Side-chain swaps in a nanobody against a CMP/dCMP-type deaminase

The target was a CMP/dCMP-type deaminase domain-containing protein, possibly just one domain of it. All structures and outcomes here came from computer prediction, with no assay behind them.

Target sequence: MTARKTRPSWDEYFIELAQIVKKRSNCLRTAYGALIIKNYRIISTGYNGTPHGIKNCFDGGCERCAKREKGEIKTHEYQESCICIHAEQNAIIQAAYQGSSTKGGTMYSTISPCSSCAKMIINAGIKRFVYEKLHHDEEGIKLLQMAKVEILVK

Starting nanobody: EVQLVESGGGLVQPGGSLRLSCAASGVTEEVVSMGWFRQAPGKGREFVATHLSYDGTDRTNYADSVKGRFTISRDNAGNSVYLQMNSLRAEDTAVYYCLFLTLDFSRGGRFTEYWGQGTQVTVSS

The two are predicted to dock like this:
């Protein structure tokens, strides 16, 4: 067994806030939430779902997610056709939309990032990434490590 | 208009106790968290304690430096938050600020932070 590092108590608080954010997800299968923090201030939040103005995933707004829910395709199939935005992506985009810098921030997420999200996290200038659940595809974590982003788990 | 008023600060000797209070008025949004932060001279503002209350969840979090000595609590109506500070040390000297966090469920879940003006706590022989 590998002992996990003790997470600072304020990281527990912000992870719990990310869990609240994920409750807004409109994804058919799994809800995720994320937030970006600087100096104990909330810069932005994000949850996974269809783009703003497009029908919710629950209502059939993403055809790929609907097919996956029906069992017509597998998790790894046709990923490029999915229009849903990841929680991490939405948190970064919300900061940009609001005109708020993410440089030097900490991202709290209910799940570890895919490689696509990791690229965005790195180039958004995020220095720390704190997550609750490890995604089975660890390429995002490896990319964050290469970029020397500090990584902590719940 | 939302107003937060802290009280209960003061001068106390090491090992003593103080109880801080923060009363909110004008809050019409759902309060999901209440907490205390502090700022010592020449330092940045730091986390002390929070009370998260949302959707039946009731959780507290404390900074490691105050765990076991400080206790956060609130009234039943959720309009006030308290910080019981025991076994005070010189390093606890700071301006203490209360924070109320509300969540706007429209437009993707946006948090709003309300901060008090602060109350001074001085621990000195």
């Amino acid at each position: 067994m590998t002992a996990r590092k003790t997470r600072p108590s304020w990281d527990e608080y912000f992870i719990e806030l990310a869990q609240i954010v994920k409750k807004r997800s409109n994804c058919l299968r799994t809800a995720y939430g994320a937030l970006i923090i600087k100096n104990y201030r909330i810069i932005s939040t994000g949850y996974n779902g269809t783009p703003h103005g497009i029908k919710n995933c629950f209502d059939g707004g993403c055809e790929r997610c609907a097919k996956r829910e029906k069992g017509e395709i597998k998790t790894h199939e046709y990923q490029e056709s999915c229009i849903c935005i990841h929680a991490e992506q939405n948190a970064i985009i919300q900061a940009a939309y609001q005109g708020s810098s993410t440089k030097g921030g900490t991202m709290y997420s209910t799940i570890s990032p895919c490689s696509s999200c990791a690229k965005m996290i790195i180039n958004a200038g995020i220095k720390r990434f704190v997550y609750e659940k490890l995604h089975h595809d660890e390429e995002g974590i490896k990319l964050l490590q290469m970029a020397k982003v500090e990584i902590l788990v719940k | 208009e939302v107003q937060l008023v802290e009280s209960g600060g003061g001068l106390v000797q090491p090992g003593g106790s103080l109880r801080l209070s923060c009363a909110a008025s004008g809050v019409t949004e759902e309060v999901v968290s209440m907490g205390w932060f502090r700022q010592a001279p020449g330092k940045g503002r730091e986390f002390v304690a929070t009370h998260l209350s949302y959707d039946g969840t009731d959780r507290t979090n404390y900074a490691d430096s105050v765990k076991g000595r400080f206790t956060i609590s609130r009234d039943n109506a959720g309009n006030s938050v308290y910080l019981q500070m025991n076994s005070l040390r010189a390093e606890d000297t700071a301006v203490y600020y209360c924070l109320f966090l509300t969540l706007d469920f429209s437009r993707g879940g946006r948090f709003t932070e309300y901060w008090g003006q602060g109350t001074q706590v001085t621990v000195s022989s």

Residues are numbered sequentially along each chain, without an antibody numbering scheme. The nanobody began with CDR1 and CDR2 against a target helix, at Tyr13, Glu16, Ile20 and Lys23. CDR3 reached across target Leu17, Val21 and Arg24 to the strand residues Arg41, Ile42 and Thr45, while the framework touched target Ser9, Trp10 and Tyr40.

Round 1 made Leu101→Phe in CDR3, and the model estimated that it diminished binding. Leucine had rested against target Leu17 and Ile42; phenylalanine kept both and added Tyr13. The contacts did not explain the loss, though the rigid ring may have been too bulky.

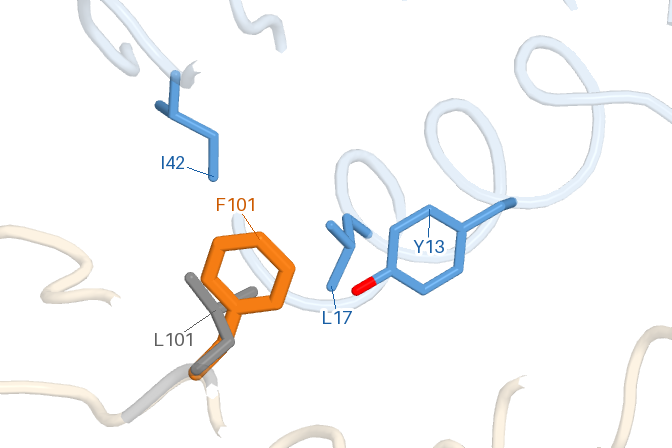
Leu101→Phe by target Tyr13, Leu17 and Ile42, with the old side chain gray, the new orange and the target blue. Each close-up shows one of several predicted models, with close polar atoms joined by dashes; the text follows the consensus of the predictions, so the two can differ.

Round 2 combined Leu52→Ile and Tyr54→Asp in CDR2 with Glu113→Asp in CDR3. I'd call the set a predicted loser for binding. Asp54 formed a salt bridge with target Lys23, but both CDR2 positions let go of target Ile20. Asp113 lost glutamate's hold on target Arg41 and Ile42. Either loss could have contributed.

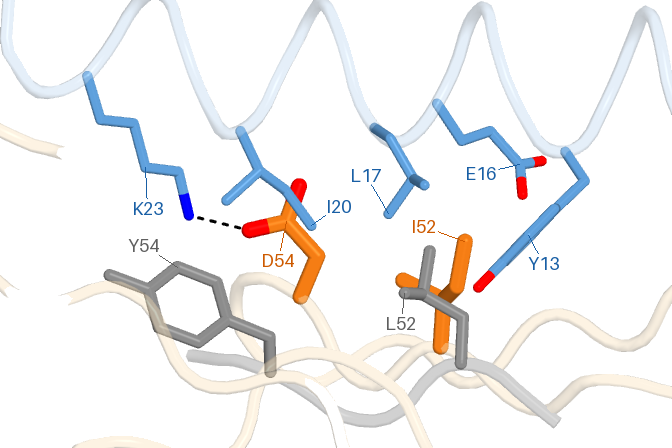
Leu52→Ile and Tyr54→Asp near target Tyr13, Glu16, Ile20 and Lys23.

Round 3 tried Ser33→Met in CDR1, Asp55→Glu in CDR2 and Leu101→Met. Prediction placed it far below the best design so far, and the complex was too uncertain to read. Methionine could not replace Ser33's hydroxyl in hydrogen bonding to target Tyr13, one possible cause among three changes.

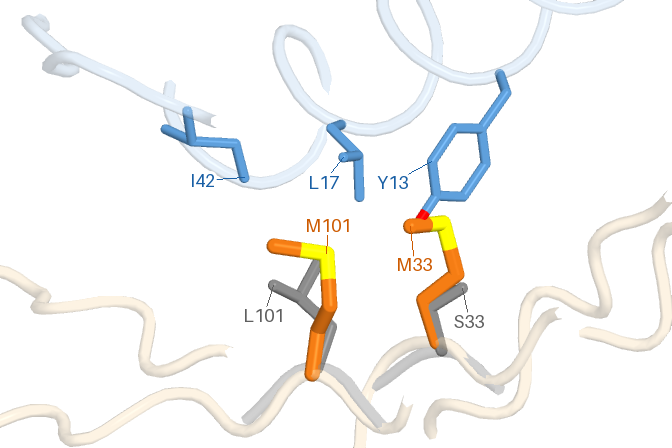
Leu101→Met and Ser33→Met, laid onto the earlier pose, near target Tyr13, Leu17 and Ile42.

Round 4 made Gly109→Val in CDR3, after which the modelled interaction was strengthened. Glycine had offered only a backbone hydrogen bond to target Thr45. Valine kept it and nestled against target Val21, Arg24 and Tyr47, probably filling vacant space with nonpolar surface. The swap was carried forward.

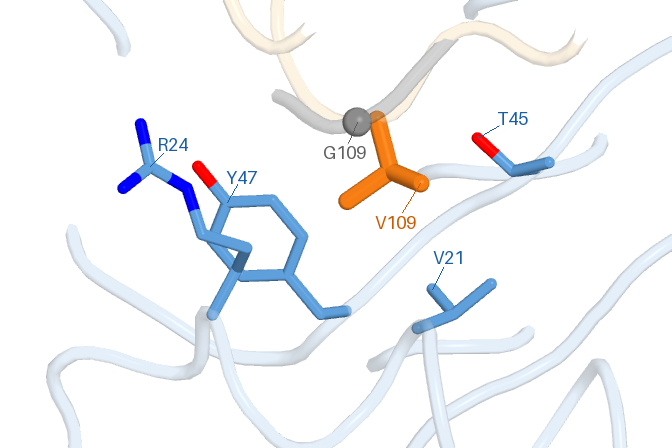
Gly109→Val among target Val21, Arg24, Thr45 and Tyr47.

In round 5, with Asp55→Leu, Val109→Gly and Arg110→Val in CDR3, predicted binding went down sharply. No reliable placement emerged. The swaps removed valine's side chain and the charge that paired with target Lys23; Arg110 had made no lasting contact. Since the starting design had docked with Gly109, that reversal alone seemed an insufficient explanation.

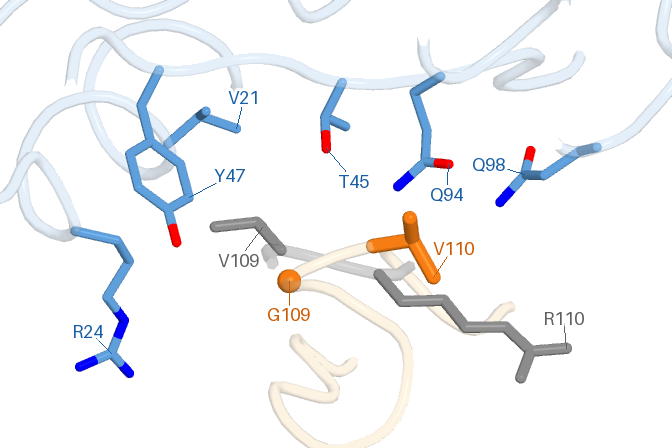
Val109→Gly and Arg110→Val near target Val21, Arg24, Tyr47 and Gln94.

Round 6 brought Leu52→His, with Arg107→Leu and Val109→Gln in CDR3, and the model estimated greatly diminished binding. The binder's new histidine kept target Ile20 but lost Glu16, and Leu107 gave up arginine's hydrogen bond to target Tyr97. Gln109 retained target Thr45 and Tyr47 but left Val21 and Arg24. The binder's Asp55 also lost its salt bridge, so the damage appeared widespread.

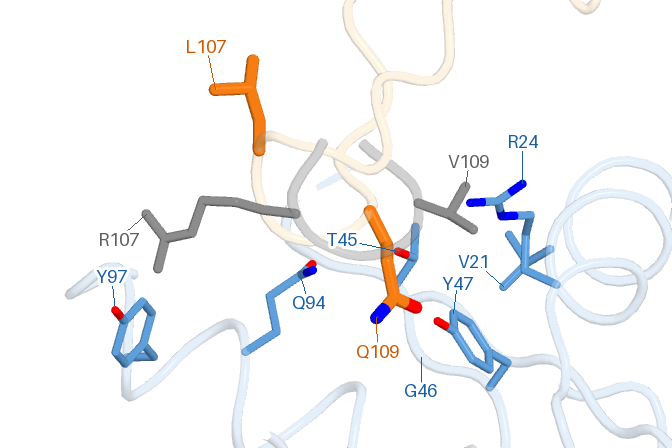
Val109→Gln and Arg107→Leu near target Val21, Arg24, Tyr47 and Tyr97.

Round 7 paired Tyr54→Trp and Arg59→Asp in CDR2 with Leu101→Gln. I'd call it a heavy loser for predicted binding, and the model could not settle on an arrangement. Arg59 had formed a salt bridge with target Glu16, which aspartate might repel. A larger ring by target Ile20 and a polar amide by Leu17 and Ile42 were also suspects.

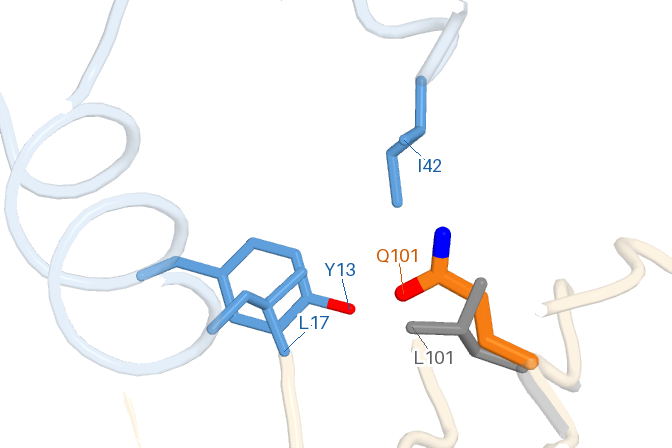
Leu101→Gln, laid onto the earlier pose, near target Tyr13, Leu17 and Ile42.

Round 8 introduced Val31→Ile in CDR1, with Phe111→Leu and Glu113→Asp in CDR3. Prediction placed it above the best design so far. Position 31 stayed off the interface, and Leu111 kept target Leu17, Ile42 and Thr45 while losing Val21. Glu113 had by now held only a salt bridge to target Arg41; Asp113 kept that, lay against Arg41 and Ile42, and hydrogen bonded with both. It had made no such contacts in round 2, so its fit apparently depended on the surrounding residues. All three swaps were kept.

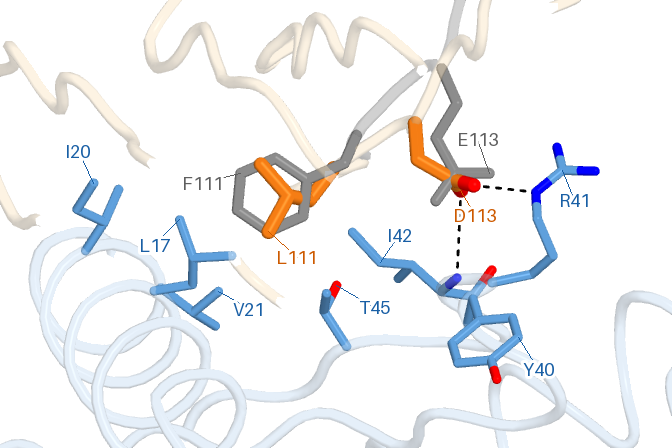
Phe111→Leu and Glu113→Asp near target Leu17, Val21, Arg41, Ile42 and Thr45.

Once Leu111→Lys was made in round 9, the predicted interaction was severely undermined, leaving no trustworthy pose. Leucine, like phenylalanine before it, had covered target Leu17, Ile42 and Thr45. Burying a charge on that largely nonpolar patch was probably too costly.

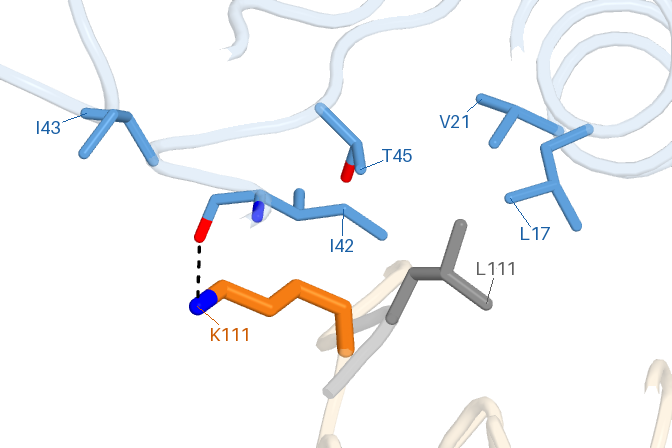
Leu111→Lys by target Leu17, Val21, Ile42 and Thr45.

With Asp113→Glu alone in round 10, predicted binding fell steeply. Glutamate kept the salt bridge to target Arg41 but lost the hydrogen bonds with Arg41 and Ile42, and framework Arg45 lost contact with target Tyr40. In this setting, one extra methylene seemed to spoil the fit against the strand.

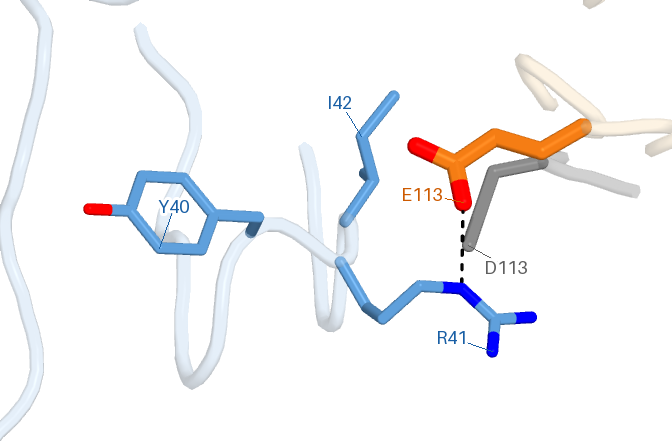
Asp113→Glu beside target Tyr40, Arg41 and Ile42.

Round 11 combined Arg59→Tyr, Val109→Asn and Asp113→Glu, which the model estimated to diminish binding greatly. It gave no dependable complex. Besides repeating the costly glutamate, the set removed the charge facing target Glu16 and put a polar group by Val21. Their separate effects could not be read.

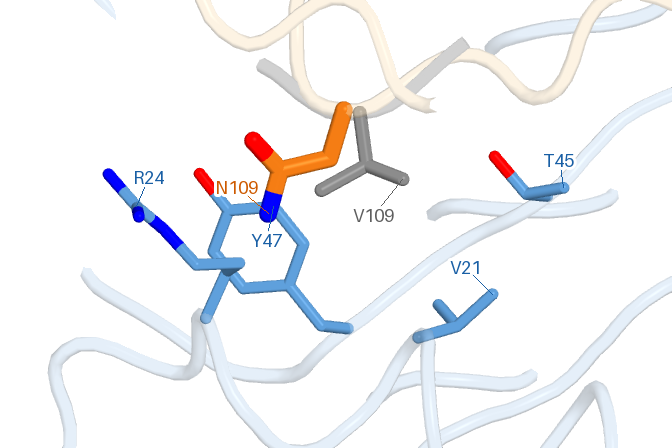
Val109→Asn near target Val21, Arg24, Thr45 and Tyr47.

Round 12 tried Leu101→Val, Arg107→Pro and Asp113→Gln. I'd call it about neutral for predicted binding. Val101 left target Leu17 and only grazed Tyr13 and Ile42, while position 107 remained marginal. Gln113 lost the salt bridge but hydrogen bonded to the backbone of target Tyr40 and Ile42, and binder Val32 gained contact with target Ile20. Gains and losses may have cancelled, and nothing was kept.

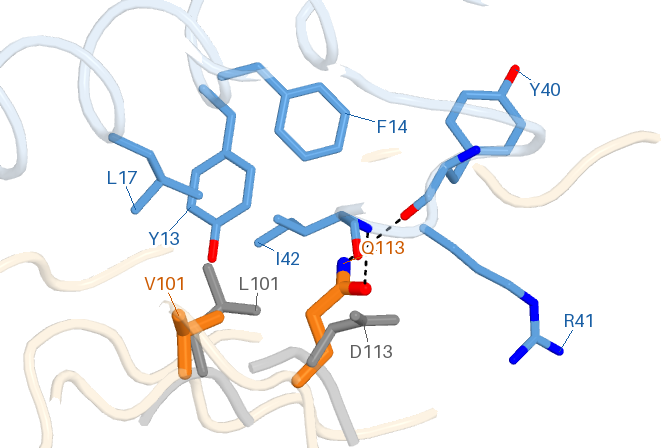
Asp113→Gln and Leu101→Val near target Tyr13, Leu17, Tyr40, Arg41 and Ile42.

Round 13 made Asp55→Lys, Leu101→Thr and Asp113→Asn, and prediction put it far below the best design so far. The salt bridges to target Lys23 and Arg41 both vanished. Thr101 hydrogen bonded to target Tyr13 but left Ile42, while Lys55 and Asn113 made hydrogen bonds involving backbone atoms. These apparently could not make up for the losses.

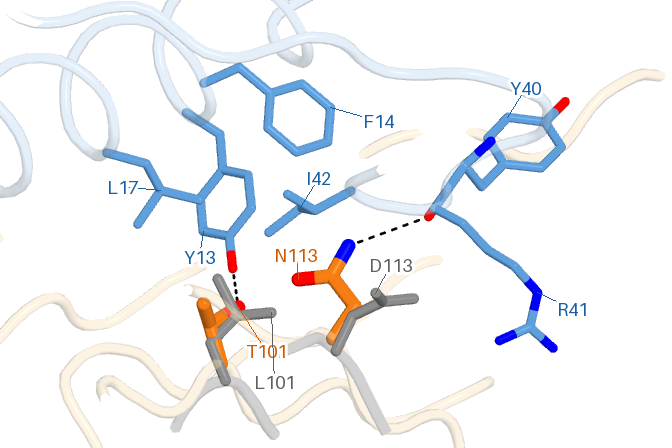
Asp113→Asn and Leu101→Thr near target Tyr13, Leu17, Tyr40, Arg41 and Ile42.

Once Asp113→Gln was made by itself in round 14, the modelled interaction was undermined. Glutamine again bonded to the backbone of target Tyr40 and Ile42, but lacked the charge to pair with Arg41, which framework Trp115 also stopped touching. This suggested that Val101, Pro107 or both had compensated in round 12.

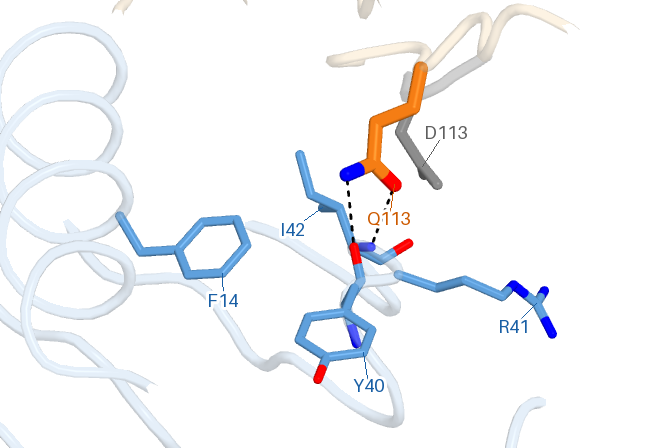
Asp113→Gln beside target Tyr40, Arg41 and Ile42.

In round 15, with Glu29→Asp in CDR1, Asp55→Glu and Leu101→Val, predicted binding went up. Position 29 remained away from the target. Glu55 traded the salt bridge with target Lys23 for one with Arg24, adding a backbone hydrogen bond with Lys23. Val101 kept only target Ile42, but binder Val32, Leu52 and Arg107 gained contacts with target Ile20, Tyr13 and Tyr97, respectively. The smaller valine may have let the loops settle, though no swap was isolated. All three were kept.

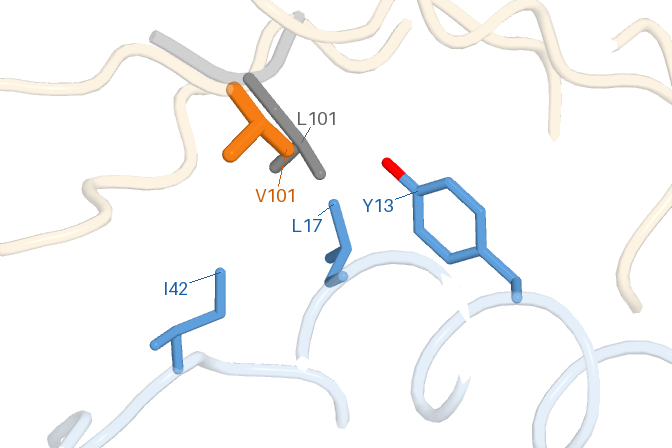
Leu101→Val near target Tyr13, Leu17 and Ile42.

That design was the best overall, with a confidently modelled interface and predicted binding far above the start. It carried Glu29→Asp, Val31→Ile, Asp55→Glu, Leu101→Val, Gly109→Val, Phe111→Leu and Glu113→Asp.

Final nanobody: EVQLVESGGGLVQPGGSLRLSCAASGVTDEIVSMGWFRQAPGKGREFVATHLSYEGTDRTNYADSVKGRFTISRDNAGNSVYLQMNSLRAEDTAVYYCLFVTLDFSRGVRLTDYWGQGTQVTVSS

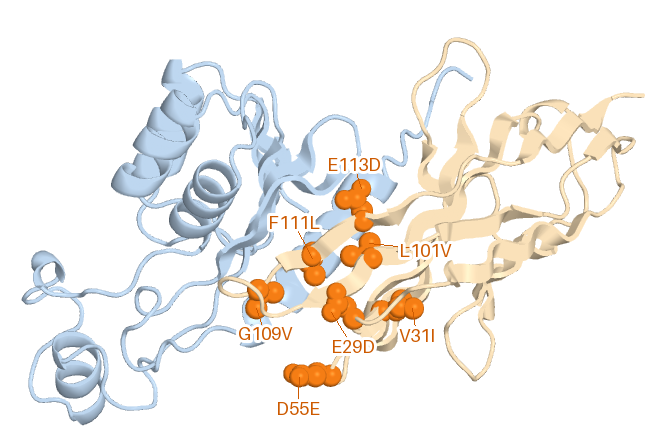
The final complex, target pale blue and binder pale orange, with side chains that differ from the start as orange spheres.

For this target, the predictions favored nonpolar CDR3 side chains of modest size: valine at 109 against target Arg24 and Tyr47, leucine at 111 over target Leu17, Val21, Ile42 and Thr45, and valine or leucine at 101 by target Ile42. Around them they favored complementary charges, most clearly aspartate at 113 for target Arg41. With less direct evidence, they favored an acid at 55 for target Lys23 or Arg24 and arginine at 59 for target Glu16. Binder Ser33, Leu52 and Tyr54 remained along the target helix, although none was tested alone.

Single swaps argued against phenylalanine at 101, lysine at 111 and, in the later designs, glutamate or glutamine at 113. Polar residues at 101 or 109 also fared poorly, but only in combinations, so those are weaker warnings.